User: The target is a type II toxin-antitoxin system HicA family toxin.

Target sequence: MRFRGLYRRDGSKCLTRKFPVDAPRSRVIKALEILGFRLVREREHIAMVRENADGSKTPLTMPGHPKIKSSTLRTICTKAGISRDDFLRAYNQT

Starting minibinder: QPTIKVEKDKNISDVRVSGNRISFTVLHRGEPRRITVEADSPIDVSTSSLFLALGSFLGLVILGLIDKDGEVLFQAVIWLN

Predicted complex (target, then binder):
């Protein structure tokens, strides 16, 4: 294998590196909180912010749907500088 | 001419979008401030939604520009303190 495996919360190996389909909003928010983001506002849109070690701030916005599309997860991770592996690792801990 | 759909806090007013510019007034701790932000490209007001969230305790505004498919086109954080 060319990359490290991903694991579920029960320790079993996850065989895919795909973003989840129709991820529950609360689970996405919890994953982003594990990655250092704080919730600023949750209405029709969700706004979060991460304070970086150098004092800069990274914003993150997304639609406030009950389920979040995989394409949306990809876009927010790209714009926030979050690797797919880091997001999936955090997401699998929730 | 269509206007952009805006979601904002009550303390944000007078939202204007022209070309690549977004401007608004924010009332923070009793002090009104006019903020202007420039996006990377012209904003299509007919297909985009604008999100402005005031974090009062954090002293910041988060701005998001989102297309009709829910994709983030532009975002910014504005420090008020």
């Amino acid at each position: 294998m060319r990359f490290r495996g991903l694991y579920r919360r029960d320790g079993s190996k996850c065989l895919t590196r795909k973003f989840p389909v129709d991820a529950p909003r609360s689970r996405v928010i919890k994953a982003l909180e594990i990655l250092g983001f704080r919730l600023v506002r949750e209405r029709e849109h969700i706004a979060m912010v991460r304070e970086n070690a150098d004092g800069s701030k990274t914003p993150l916005t997304m639609p406030g749907h009950p389920k979040i599309k995989s394409s949306t997860l990809r876009t927010i991770c790209t714009k926030a500088g979050i690797s797919r592996d880091d997001f999936l690792r955090a997401y699998n801990q929730t | 001419q269509p206007t952009i759909k805006v979601e904002k806090d009550k303390n944000i007013s007078d939202v204007r979008v022209s070309g690549n510019r977004i401007s608004f007034t924010v009332l923070h701790r009793g002090e009104p401030r006019r903020i202007t932000v420039e996006a990377d490209s012209p904003i299509d007001v007919s297909t985009s939604s604008l999100f402005l969230a005031l974090g009062s305790f954090l002293g910041l505004v988060i701005l998001g520009l989102i297309d009709k498919d829910g994709e983030v086109l532009f975002q910014a954080v504005i420090w008020l303190n």

Advisor: Structures and binding outcomes here are all predictions from a modeled interface, not measurements.

User: How do Asp9→Tyr and Glu71→Gln in the binder fare together?

Advisor: Both sit in loops, where Asp9 forms a salt bridge with target Arg41 and Glu71 hydrogen-bonds to target Thr75. The design is predicted to bind worse, so the starting sequence stays the parent, on which the next swaps are made. No reliable bound arrangement emerges. Removing two negative charges beside a basic target may hurt, though neither swap is isolated.

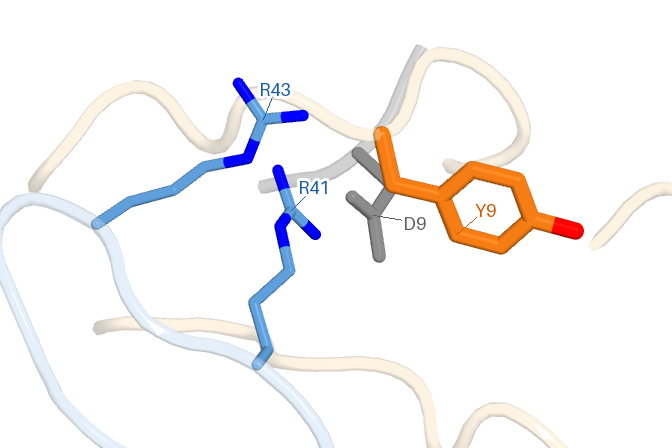
Asp9→Tyr overlaid on the parent's pose near target Arg41 and Arg43, with the old side chain gray, the new one orange and target residues blue. Here and below, any dashes link polar atoms that lie close in one sampled model; only those that persist from model to model count as bonds in the text.

User: What about Leu73→Tyr with Ala76→Ile?

Advisor: On binder strand 7, Leu73 only grazes target Lys79, and Ala76 grazes target Pro59. The calculation strongly disfavors the pair and cannot place the binder with confidence. Added bulk at either position might disturb how this strand lies against the target.

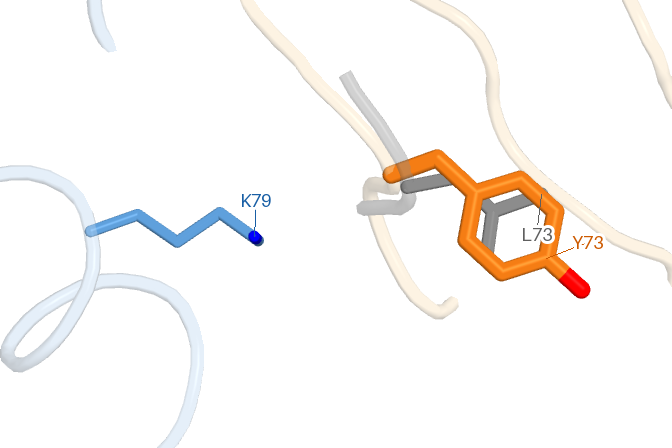
Leu73→Tyr overlaid on the parent's pose beside target Lys79.

User: And Leu52→Trp?

Advisor: Leu52, on binder strand 5, has marginal contact with target Arg41. Predicted binding is far worse, with no dependable pose. So small a contact does not explain the loss; perhaps tryptophan disrupts the binder's own packing.

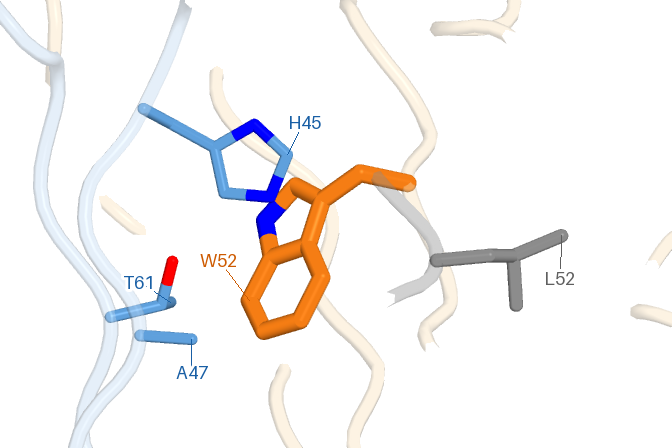
Leu52→Trp with target His45, Ala47 and Thr61.

User: What does Leu58→Tyr do?

Advisor: Leu58 lies in a binder loop, brushing target Arg38, Val40 and Val49. The prediction is essentially unchanged, and the swap is not kept. Tyrosine rests against target Val40, but that contact apparently adds little.

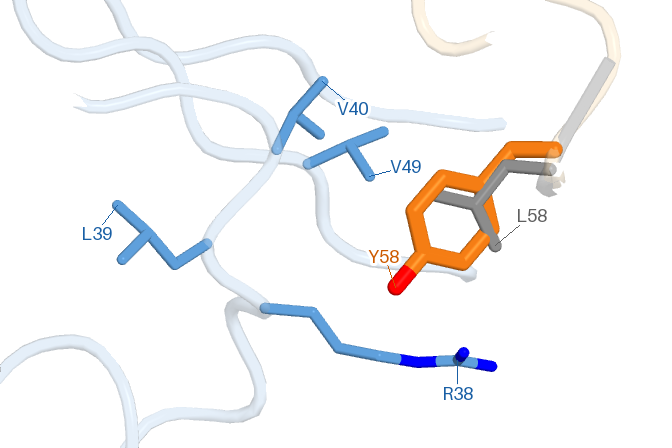
Leu58→Tyr near target Arg38, Val40 and Val49.

User: How about Gly70→Asp?

Advisor: This binder loop glycine makes only faint contact with target Pro63 and Thr72. The swap is favored by the calculation, and the design becomes the parent. Asp70 lies against target Pro63 and hydrogen-bonds to target His65. The carboxylate probably gives that histidine a partner where glycine has no side chain to offer, and the loop may also be less flexible.

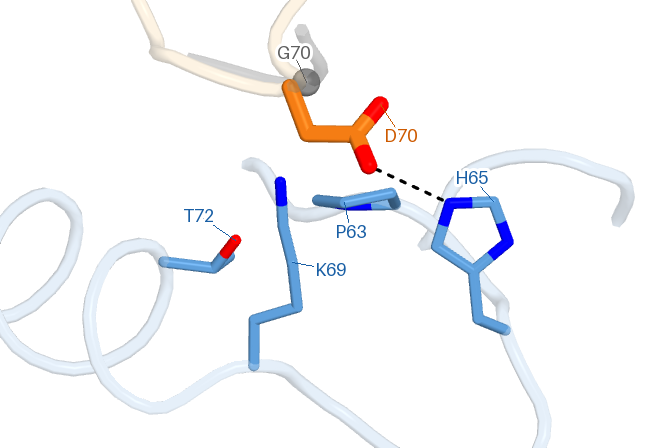
Gly70→Asp among target Pro63, His65, Lys69 and Thr72.

User: What happens with Leu58→Glu?

Advisor: In this parent, Leu58 leans on target Arg38. The design is predicted to bind about as well, so the parent stays. Glutamate only skims target Arg38, Leu39 and Val40, while binder Leu73 gains a backbone hydrogen bond to target Lys79. No salt bridge forms with the arginine, which may be why the charge brings no benefit here.

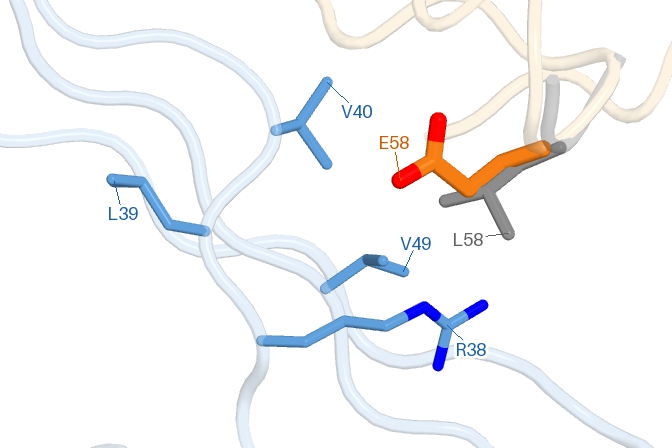
Leu58→Glu near target Arg38, Leu39 and Val40.

User: And Ala76→Arg with Val77→Leu?

Advisor: Binder Ala76 just reaches target Pro59, while Val77 sits against target Lys57 and Pro59. Together the swaps are predicted to bind far worse, and the binder's placement is uncertain. Arginine brings positive charge toward a basic surface, and leucine suits a strand less well than β-branched valine; either could contribute.

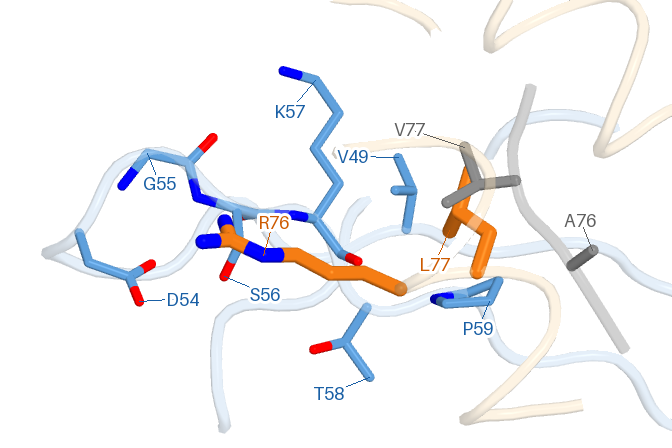
Ala76→Arg and Val77→Leu overlaid on the parent's pose near target Val49, Lys57 and Pro59.

User: What comes of Leu60→Ala?

Advisor: Leu60, on binder strand 6, nestles against target Val49 and Lys57. This swap is strongly disfavored by the calculation. Alanine keeps no consistent target contact. Binder Leu58 shifts from target Arg38 to Val49, and binder Ile66 picks up target Met62, but these apparently cannot replace the nonpolar surface that Leu60 supplies.

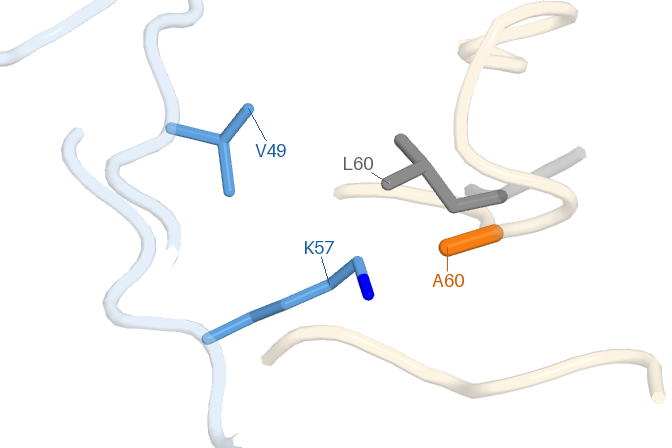
Leu60→Ala with target Val49 and Lys57.

User: How does Gly55→Trp fare?

Advisor: Gly55, on binder strand 5, scarcely meets target Val40. The design is predicted to bind much worse, and no trustworthy complex results. There may be no room for an indole ring, or the backbone may need a shape that glycine adopts more easily.

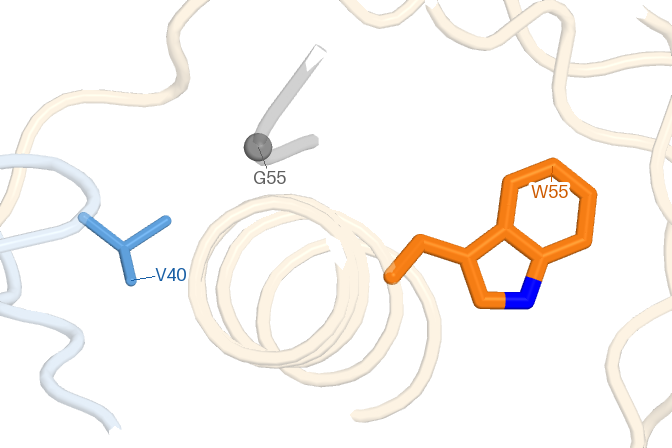
Gly55→Trp overlaid on the parent's pose beside target Val40.

User: What about Glu7→Pro?

Advisor: From binder strand 1, Glu7 hydrogen-bonds to the backbone of target Glu44 and His45 and to the His45 side chain. It also lies against Glu44, despite their like charges. The calculation heavily disfavors proline and leaves the pose unresolved. Proline's side chain cannot make those bonds and may also distort the strand.

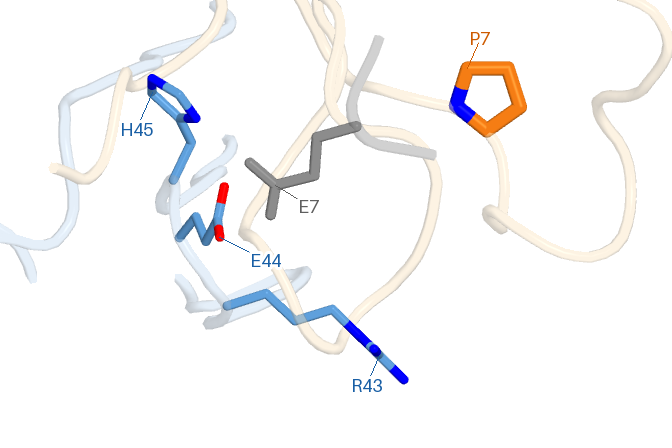
Glu7→Pro overlaid on the parent's pose near target Arg43, Glu44 and His45.

User: And Leu58→Tyr together with Gln75→Tyr?

Advisor: Binder Leu58 contacts target Arg38. Gln75, on strand 7, hydrogen-bonds to the backbone of target Pro59 and Thr61 and to the Thr61 side chain, while touching target Pro59 and Leu60. Predicted binding is far worse, without a reliable pose. Since Leu58→Tyr alone is neutral in the earlier parent, losing glutamine's hydrogen bonds is the likelier cause.

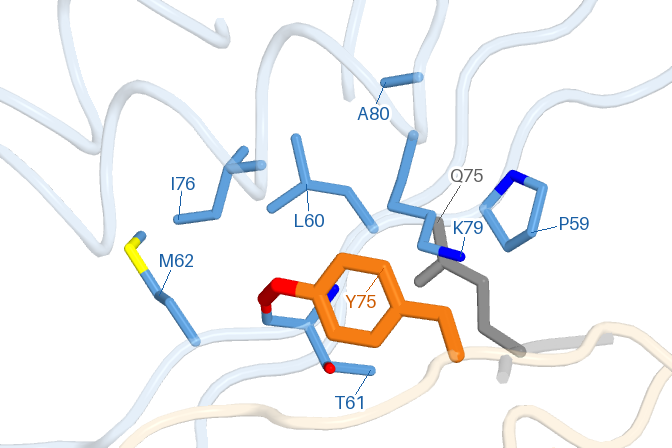
Gln75→Tyr with nearby target residues including Pro59, Leu60 and Thr61.

User: What do Phe51→Ala and Val72→Glu do?

Advisor: Phe51, on binder strand 5, covers target His45, Ile46, Ala47 and Thr61; loop residue Val72 meets target Thr61 and Lys79. The pair is sharply disfavored by the calculation, which finds no convincing placement. Removing the ring probably leaves a hollow, and glutamate may partly bury a charge, but their effects cannot be separated.

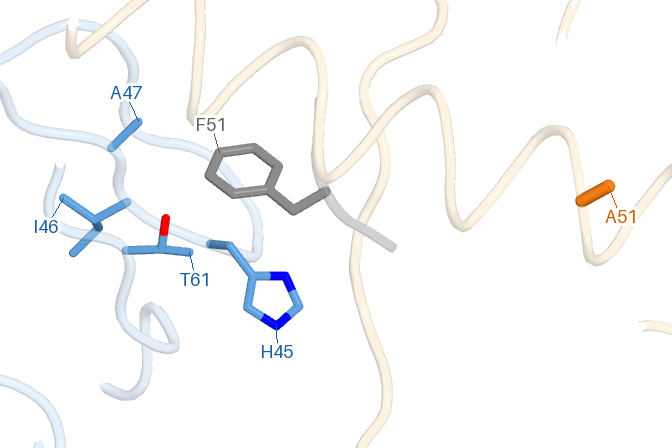
Phe51→Ala overlaid on the parent's pose against target His45, Ile46, Ala47 and Thr61.

User: How about Leu73→Phe with Val77→Leu?

Advisor: Binder Leu73 lightly touches target Lys79, and Val77 rests on target Lys57 and Pro59. This design is predicted to bind far worse, with no settled pose. Both designs containing Val77→Leu fare poorly, hinting that valine fits best, though each also carries another swap.

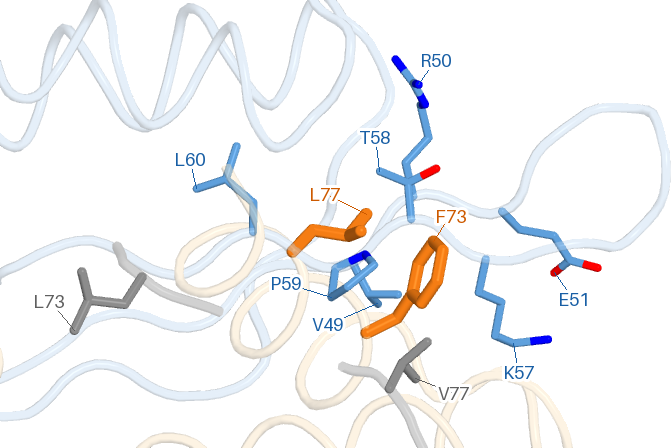
Leu73→Phe and Val77→Leu overlaid on the parent's pose near target Val49, Lys57 and Pro59.

User: What about Leu58→Glu with Trp79→Glu?

Advisor: Binder Leu58 lies against target Arg38, and Trp79, on strand 7, against target Lys57. The calculation favors this design, which becomes the parent. Glu58 forms a salt bridge with Arg38, and Glu79 forms one with Lys57 while still lying along it. Binder Ile66 gains target Met62, and binder Phe51 loses target Thr61. Charge pairing probably explains the gain. Because Leu58→Glu alone is neutral, Trp79→Glu appears necessary, whether it acts alone or with its partner.

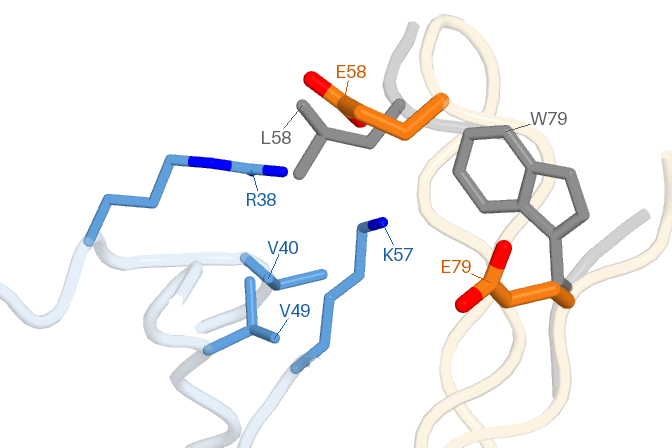
Leu58→Glu and Trp79→Glu with target Arg38, Val40, Val49 and Lys57.

User: And Ile62→Leu?

Advisor: Ile62, on binder strand 6, fits a nonpolar patch of target Val40, Ala47 and Val49. The leucine version is predicted to bind worse. It keeps Val40 and Ala47 but trades Val49 for target Met48. Binder Phe51 regains target Thr61, while binder Gln75 loses its bond to that side chain and binder Ile66 loses target Met62. The two isomers are equal in size, so branching probably matters here.

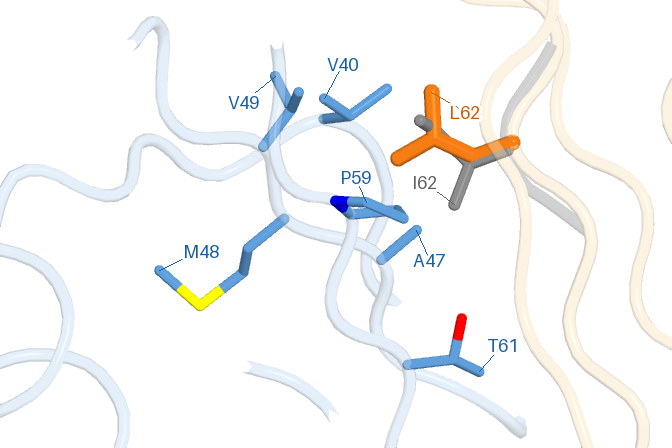
Ile62→Leu against target Val40, Ala47, Met48 and Val49.

User: What does Glu7→His do?

Advisor: Binder Glu7 still hydrogen-bonds to target Glu44 and His45. Histidine is disfavored by the calculation. It touches Glu44 but makes none of those bonds, while binder Glu71 gains contact with target Thr75. The bonds seem to be worth more than relief from the neighboring negative charge.

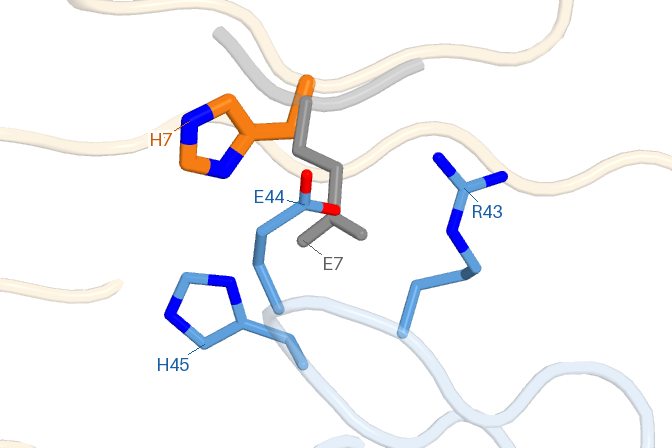
Glu7→His beside target Arg43, Glu44 and His45.

User: How does Ile66→Phe fare?

Advisor: Ile66, on binder strand 6, touches target His45 and Met62. The design is predicted to bind far better and becomes the parent. Phe66 keeps both contacts and adds target Thr61, which binder Phe51 also regains. Binder Asp70 now touches and hydrogen-bonds to target His45, although binder Asp69 loses its backbone bond to target Lys69. The broad ring probably fills this space more fully and helps seat its neighbors.

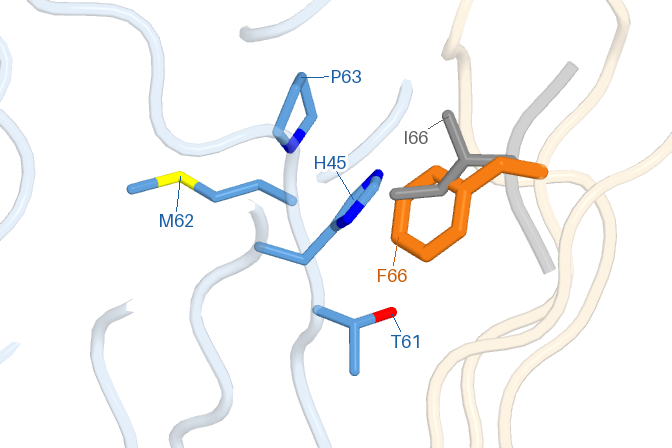
Ile66→Phe with target His45, Thr61, Met62 and Pro63.

User: What happens with Asp9→His?

Advisor: Binder Asp9 has its salt bridge to target Arg41. Predicted binding holds about level, and the parent is retained. Histidine lies against the arginine instead, perhaps making up for the lost charge pair.

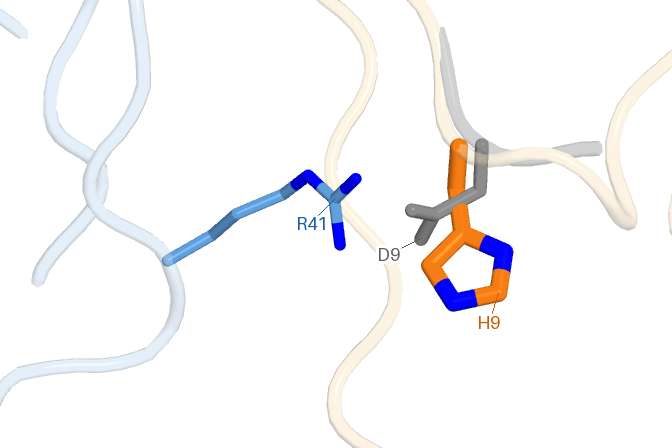
Asp9→His beside target Arg41.

User: And Phe66→Leu with Glu79→Asp?

Advisor: Binder Phe66 spans target His45, Thr61 and Met62, while Glu79 lies along target Lys57 and pairs with its charge. The calculation disfavors the combination. Leu66 reaches only His45, Asp79 keeps the salt bridge without the packing, and binder Asp70 loses its bond to target His65. Both smaller side chains cover less surface, so either may account for the decline.

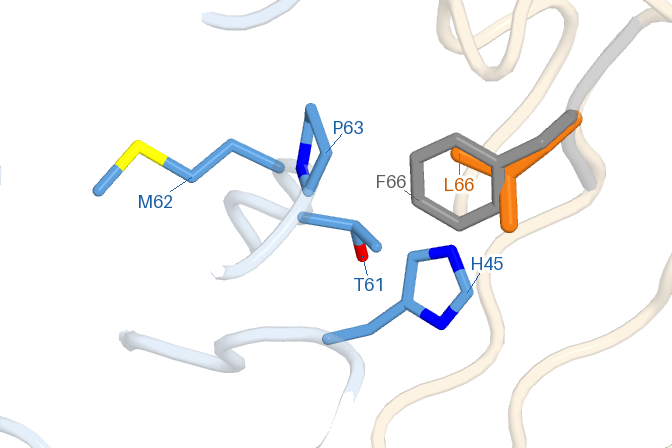
Phe66→Leu with target His45, Thr61, Met62 and Pro63.

User: Which design comes out best overall?

Advisor: The parent carrying Leu58→Glu, Ile66→Phe, Gly70→Asp and Trp79→Glu. It is predicted to bind far better than the start, and its interface is modeled with confidence.

Final sequence: QPTIKVEKDKNISDVRVSGNRISFTVLHRGEPRRITVEADSPIDVSTSSLFLALGSFEGLVILGLFDKDDEVLFQAVIELN

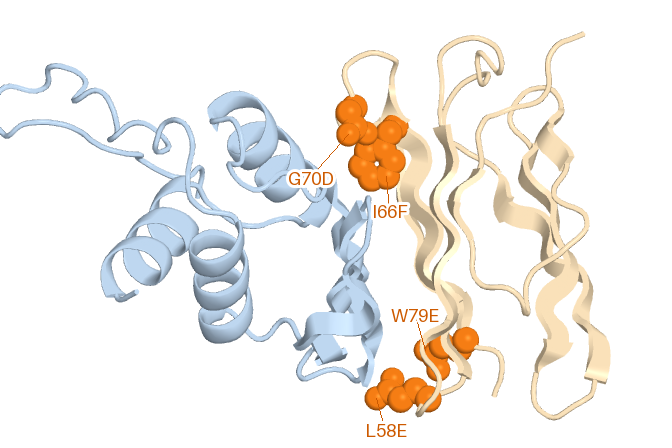
The whole final complex, with the target pale blue, the binder pale orange and side chains that differ from the start as orange spheres.

User: What does this target want from a binder?

Advisor: The predictions favor a closely fitted nonpolar center. Binder Phe51 and Phe66 put aromatic rings against target His45 and Thr61, and β-branched Ile62 covers target Val40, Ala47 and Val49. Binder Leu60 and Val77 both meet target Lys57. Single swaps support the choices at 60, 62 and 66; the evidence for 51 and 77 comes from pairs.

Around that center, they favor well-placed hydrogen bonds: binder Glu7 to target Glu44 and His45, binder Gln75 to target Pro59 and Thr61, and binder Asp70 to target His45 and His65. Glutamates at binder positions 58 and 79 together complement target Arg38 and Lys57. Position 58 also accepts leucine or tyrosine, and position 9 accepts histidine.

The calculation argues against shrinking Leu60, changing the branching of Ile62, or giving up Glu7's hydrogen bonds. It also disfavors tryptophan at binder positions 52 and 55, and the paired swaps that add bulk along strand 7, so a residue that hardly contacts the target is not necessarily free to grow.